User: The target is a PqqD family protein from Clostridia.

Target sequence: MKIKDGFYMTEIGSDYVIIAGTPEAKKLFGGMLRLNETGAFLWKKLIDGATEEKLAAALAAEYGVSSEVSAKDTADFLGTIRSAGFVEE

Starting nanobody, numbered sequentially: DVQLVESGGGLVQPGGSLRLSCAASGRTSSSAVMGWFRQAPGKEREFVVAIGKHFTKSDAVSLEGRFTISRDNAKNTVYLQINSLRPEDTAVYYCASAESIGLYSMGRPEYWDYWGQGTLVTVSS

A model of the two together, with the target as the first chain:
């Protein structure tokens, strides 16, 4: 699983903003997506490509939450961004 | 079932601010996505902004930073702060919720599970 080309993350102050940086990406996504710290953490891992299991493990390790909590958070996040067309399988 | 009740609408002058509230009751989940739509007279209901556990999503039209969504999970309440109000912001504002919804689907009303009755915001000209 990997973020499609043409989507970039930038820091503006303490916020993380996802920008469509190509005409193709802008057709897939209009508007602004802001991520909190945990959302940005997951996004950065997906830039390089990751499995859902690896993402959940990374989230649990980084933030010290249970494997059940991290698995649900990861699944919910992926469900949200996957159907928006941000993600290549 | 989930029930959503909006409040905070009213008449304001251009340049003013309003804070809309949406109180949720019934079966709600901390991972539910909450959002705001608006409908001006004679127009289709349009997406404004949404909030999930890890993100907020706003429509390109509202990107001027005038619309801010926040959530108070302890009160099961979502807020929409509207600053620098303009006459074109006059609309009925609707709260919506979805247990599961993708970012691309958020702009389409048919993908939202529950709706409030709306609160009217009127900006004088």

Model: Every structure and every effect on binding described here comes from computation, not from experiment.

User: What does the first trial, K53->N with H54->W in the nanobody's CDR2, do?

Model: Predicted binding is reduced, and no reliable pose emerges. In the starting design, K53 forms a salt bridge with target D73, while H54 hydrogen-bonds to target T38 and rests against G39 and F77. Losing the charge or crowding the site with tryptophan could each be responsible.

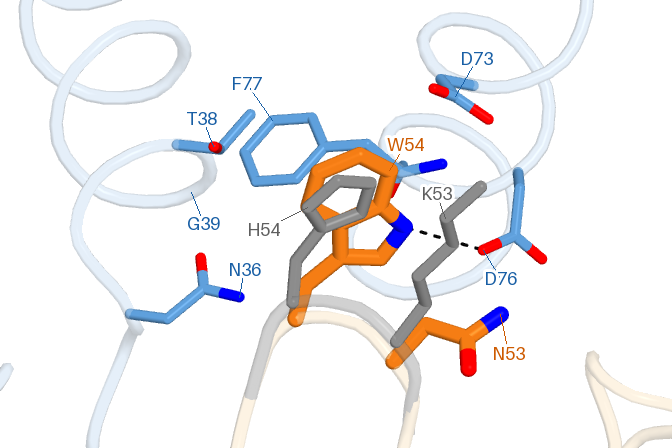
H54->W and K53->N near target N36, T38, D73 and F77, with old side chains gray, new ones orange and target residues blue. These views use one predicted model apiece and draw its polar contacts as dashes; the description keeps to bonds found in a majority of the models.

User: What about Y104->G in CDR3?

Model: The modelled interaction gets stronger. The tyrosine lies against target L28 and A84, whereas glycine only grazes S83 and A84. However, binder L103 gains a backbone hydrogen bond to target S83, suggesting that a smaller, more flexible neighbor lets the loop settle. This design becomes the template, the basis for further replacements.

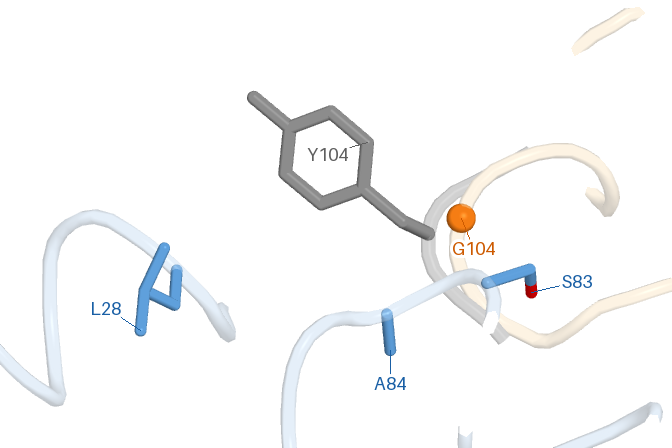
Y104->G beside target L28, S83 and A84.

User: And G102->S with L103->F, in the same loop?

Model: The pair is predicted to impair binding severely, leaving no trustworthy pose. In the template, L103 nestles among target L33, T80, I81, A84 and F86, and G102 skims the helix at G79, T80 and S83. Either enlargement might spoil that fit.

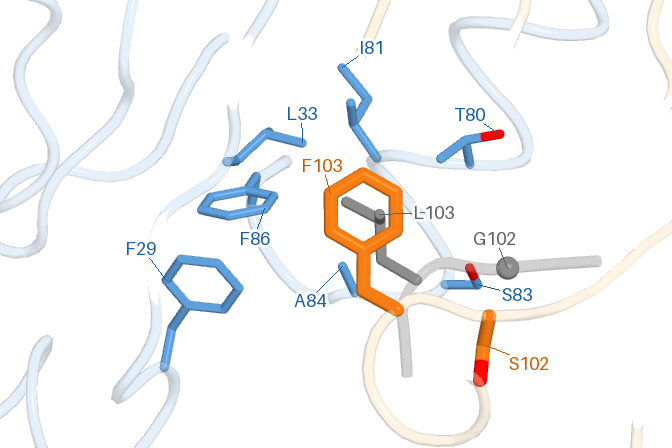
L103->F and G102->S with target L33, T80, I81, A84 and F86.

User: How does L103->V fare together with S58->Q in CDR2?

Model: Predicted binding is greatly reduced, again without a dependable pose. Valine may be too short for leucine's hydrophobic pocket, or glutamine may disturb the backbone pairing of S58 with target M32. Their effects cannot be separated, and the template keeps both original residues.

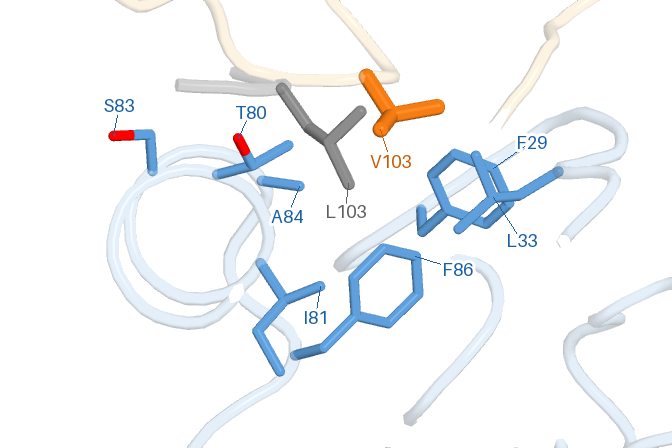
L103->V among target L33, I81, A84 and F86.

User: What happens with K57->L in CDR2 and S105->D in CDR3?

Model: Predicted binding is improved, and both enter the template. K57 only brushes target F29, G30 and M32, while leucine packs against the F29 ring, a natural partner for a nonpolar side chain. D105 makes a faint contact with target S83, where serine has no lasting one. The new packing is a plausible cause, though neither replacement is tested alone.

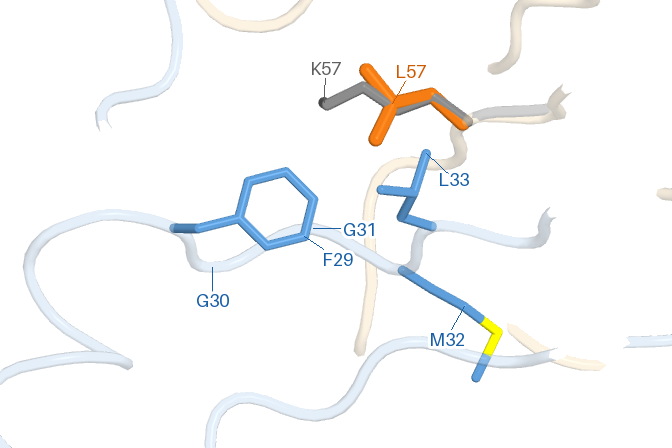
K57->L next to target F29, G30 and M32.

User: Next is F55->L in CDR2 with D105->L.

Model: The modelled interaction gets weaker, so the template stands. L55 keeps phenylalanine's contacts with target L33 and T80 and adds L35, while L105 loses aspartate's light touch on S83. These contacts do not readily explain the decline.

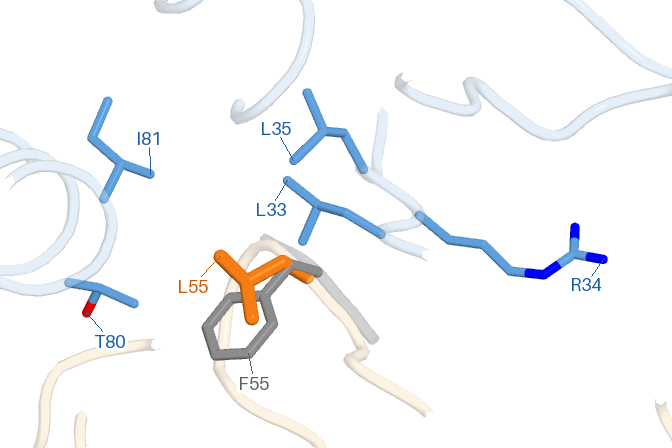
F55->L near target L33, L35 and T80.

User: What if K53->N is paired with L57->W?

Model: Predicted binding is essentially unchanged, and neither is kept. N53 retains the backbone hydrogen bond to target N36 and trades the D73 salt bridge for a hydrogen bond. W57 spreads from target F29 onto G31, M32 and L33, so a gain there may offset a loss at 53. Since asparagine is tolerated here, W54 becomes the likelier culprit in the first trial.

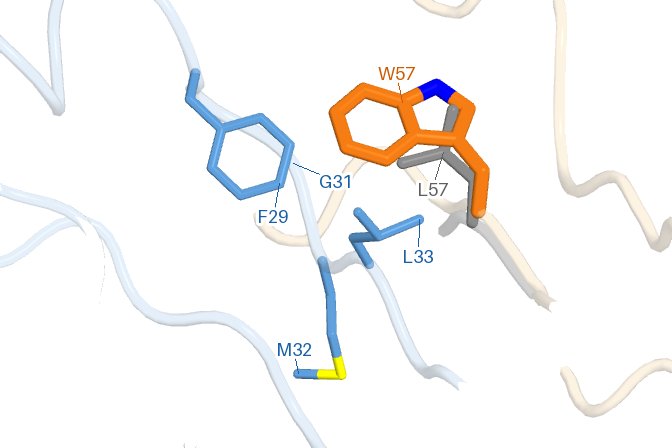
L57->W against target F29, G31, M32 and L33.

User: How about H54->K with G102->L?

Model: This combination is predicted to be harmful. Like histidine, K54 bonds to target N36 and T38, and it also reaches L42 and forms a salt bridge with D73. L102 presses on target S83, which glycine hardly meets. Partly burying a charge, or adding bulk at 102, may cost more than the new contacts return.

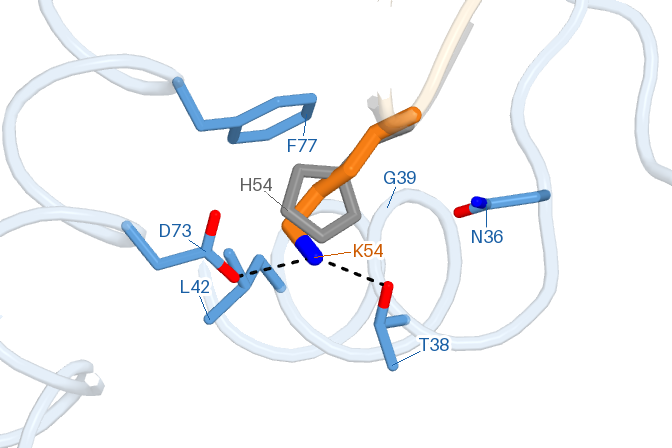
H54->K among target N36, T38, L42, D73 and F77.

User: And H54->F alone?

Model: It is predicted to improve binding, and it joins the template. Phenylalanine gives up histidine's hydrogen bonds to target T38 and D73 but keeps the backbone bond with N36, packing against N36, T38, G39, D73 and F77. Filling this site with a nonpolar group apparently matters more than satisfying its polar rim.

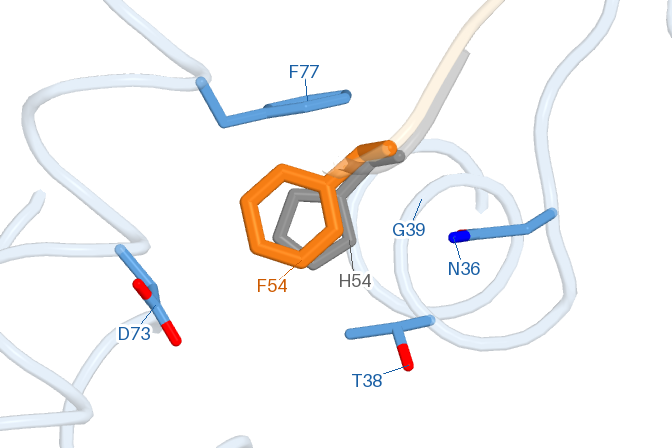
H54->F with target N36, T38, G39, D73 and F77.

User: What does F55->L do alongside G107->R in CDR3?

Model: Together they are predicted to be helpful, and both are carried forward. L55 again adds target L35 to L33 and T80. Where glycine makes no steady contact, R107 lies against target F29 and hydrogen-bonds to the A84 backbone. The loop's contacts also change: binder M106 gains a backbone bond with target S83, while L103 loses its bond with T80 and its packing on L33. Given L55's earlier result, arginine may be the main contributor, but that is unproven.

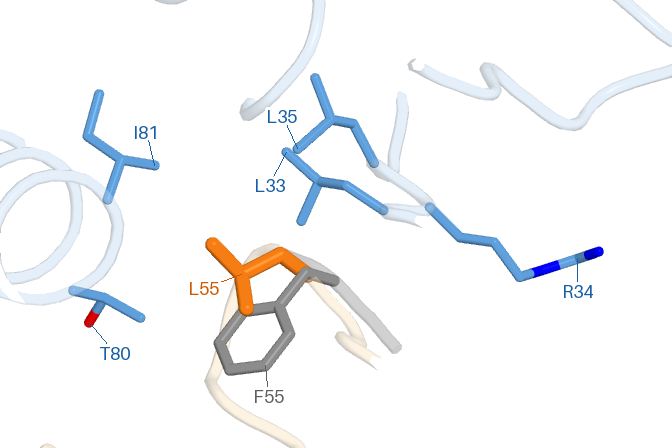
F55->L beside target L33, L35 and T80.

User: What is the effect of K53->G?

Model: Predicted binding is reduced. Glycine loses both the salt bridge with target D73 and the backbone hydrogen bond to N36, and extra packing by binder S31 and F54 does not compensate. Considering the asparagine result too, position 53 seems to need a side chain that can engage D73. Lysine stays.

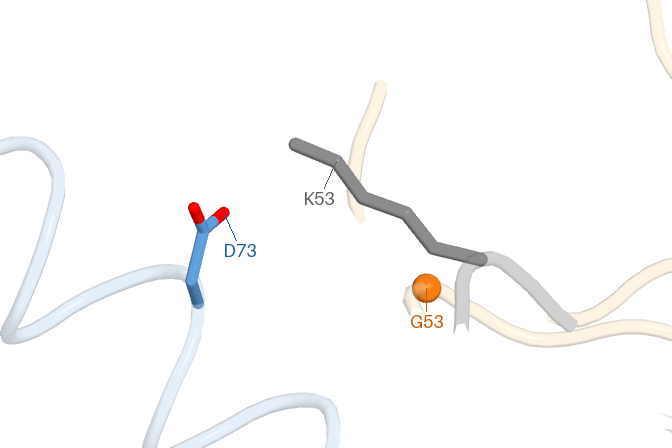
K53->G opposite target D73.

User: And F54->L?

Model: The replacement is predicted to be harmless, though it brings no clear gain, so F54 remains. Leucine preserves the backbone bond with target N36 and the packing on N36, T38 and F77, touching G39 instead of D73. A suitably sized hydrophobic group seems sufficient, aromatic or not.

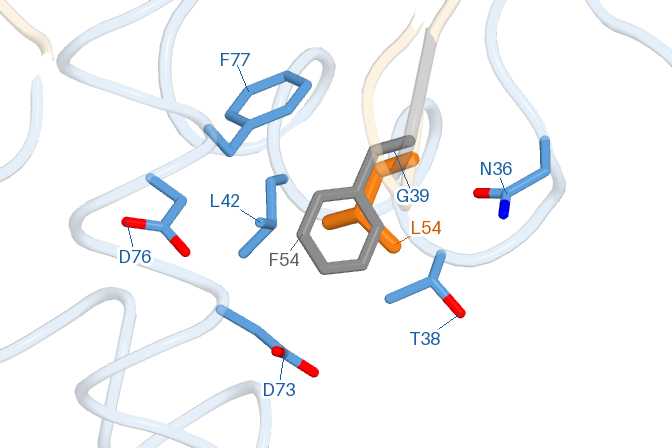
F54->L among target N36, T38, G39 and F77.

User: What comes of L55->R with I101->L in CDR3?

Model: The modelled interaction gets much weaker, and no credible pose is found. In the template, L55 sits on target L33, L35 and T80, and I101 rests on G79. Arginine would bring a charge into a largely hydrophobic patch, which is the likelier problem, although the altered branching at 101 could also matter.

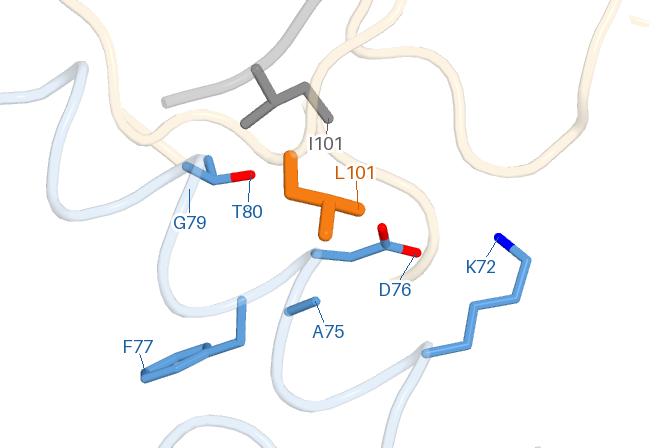
I101->L near target D76, G79 and T80, with the variant laid onto the template's pose.

User: How do F54->E and L57->M fare?

Model: They are predicted to impair binding greatly, and the pose shifts. E54 still meets target N36 and F77, but it loses phenylalanine's packing on T38 and puts a negative charge near D73. Binder K53 loses its bond to N36. M57 keeps leucine's contacts with target F29, A84 and F86 while dropping L33, so charge repulsion at 54 looks the more probable cause.

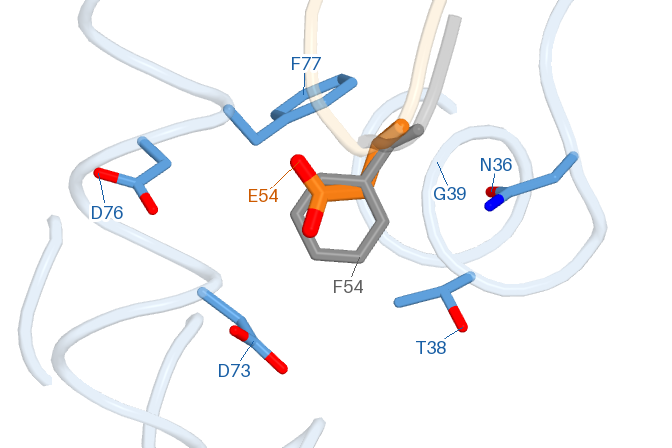
F54->E near target N36, T38, D73 and F77.

User: What about E110->G with Y111->D in CDR3?

Model: Predicted binding is improved, and the template takes both. Position 110 has no steady target contact either way, and D111 gives up tyrosine's packing and hydrogen bond with target S83. Elsewhere, CDR1 exchanges the bonds from binder S31 to target K72 and D76 for a backbone bond from S29 to K72 and packing of A32 on D76. The benefit may be indirect, as the replaced residues' contacts do not explain it.

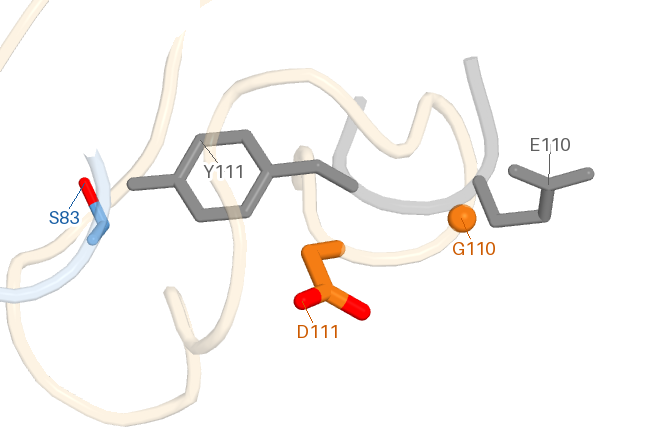
Y111->D and E110->G with target S83.

User: And S58->D with D105->T?

Model: Predicted binding is sharply reduced, and the nanobody moves on the target. D58 retains serine's backbone pairing with target M32, and T105 grazes S83 just as aspartate does. Binder S29 and A32 lose their holds on target K72 and D76, but the local contacts offer no clear reason. Neither replacement is kept.

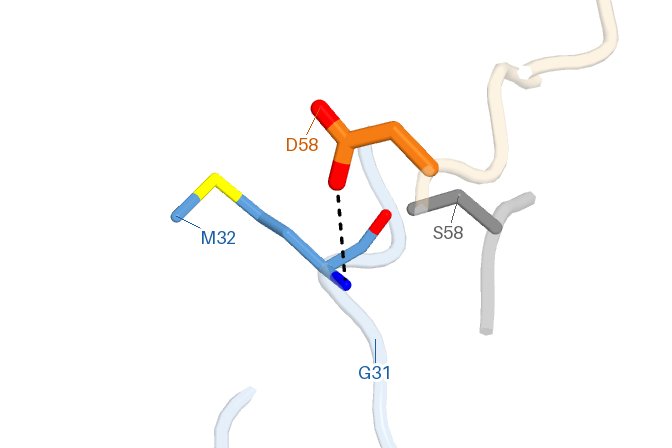
S58->D beside target G31 and M32.

User: Which design comes out best overall?

Model: It is the template carrying H54->F, F55->L, K57->L, Y104->G, S105->D, G107->R, E110->G and Y111->D. Its predicted binding is far stronger than the starting design's, and its interface is modelled with confidence.

Final sequence: DVQLVESGGGLVQPGGSLRLSCAASGRTSSSAVMGWFRQAPGKEREFVVAIGKFLTLSDAVSLEGRFTISRDNAKNTVYLQINSLRPEDTAVYYCASAESIGLGDMRRPGDWDYWGQGTLVTVSS

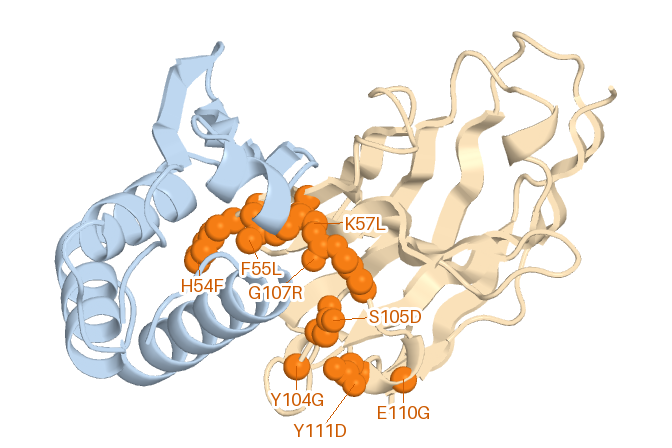
The whole final complex, with the target pale blue, the binder pale orange and side chains that differ from the start as orange spheres.

User: What does this target want from a binder?

Model: The predictions favor a CDR2 that runs along the target's strand, with the backbones of binder residues 54, 56 and 58 hydrogen-bonded to target N36, R34 and M32. They favor lysine at 53 to engage target D73, phenylalanine or leucine at 54 against T38, G39 and F77, and hydrophobic side chains at 55 and 57 to cover L33, T80 and F29.

In CDR3, they favor glycine at 104, with L103, M106 and R107 gathered around target S83 and A84, and R107 bonding to the A84 backbone. Binder S29, A32 and S100 add support at target K72 and D76.

The predictions argue against removing the side chain at 53. With less certainty, because these replacements come in pairs, they also disfavor charge or tryptophan at 54, arginine at 55, larger residues at 102, and replacing S58 or L103.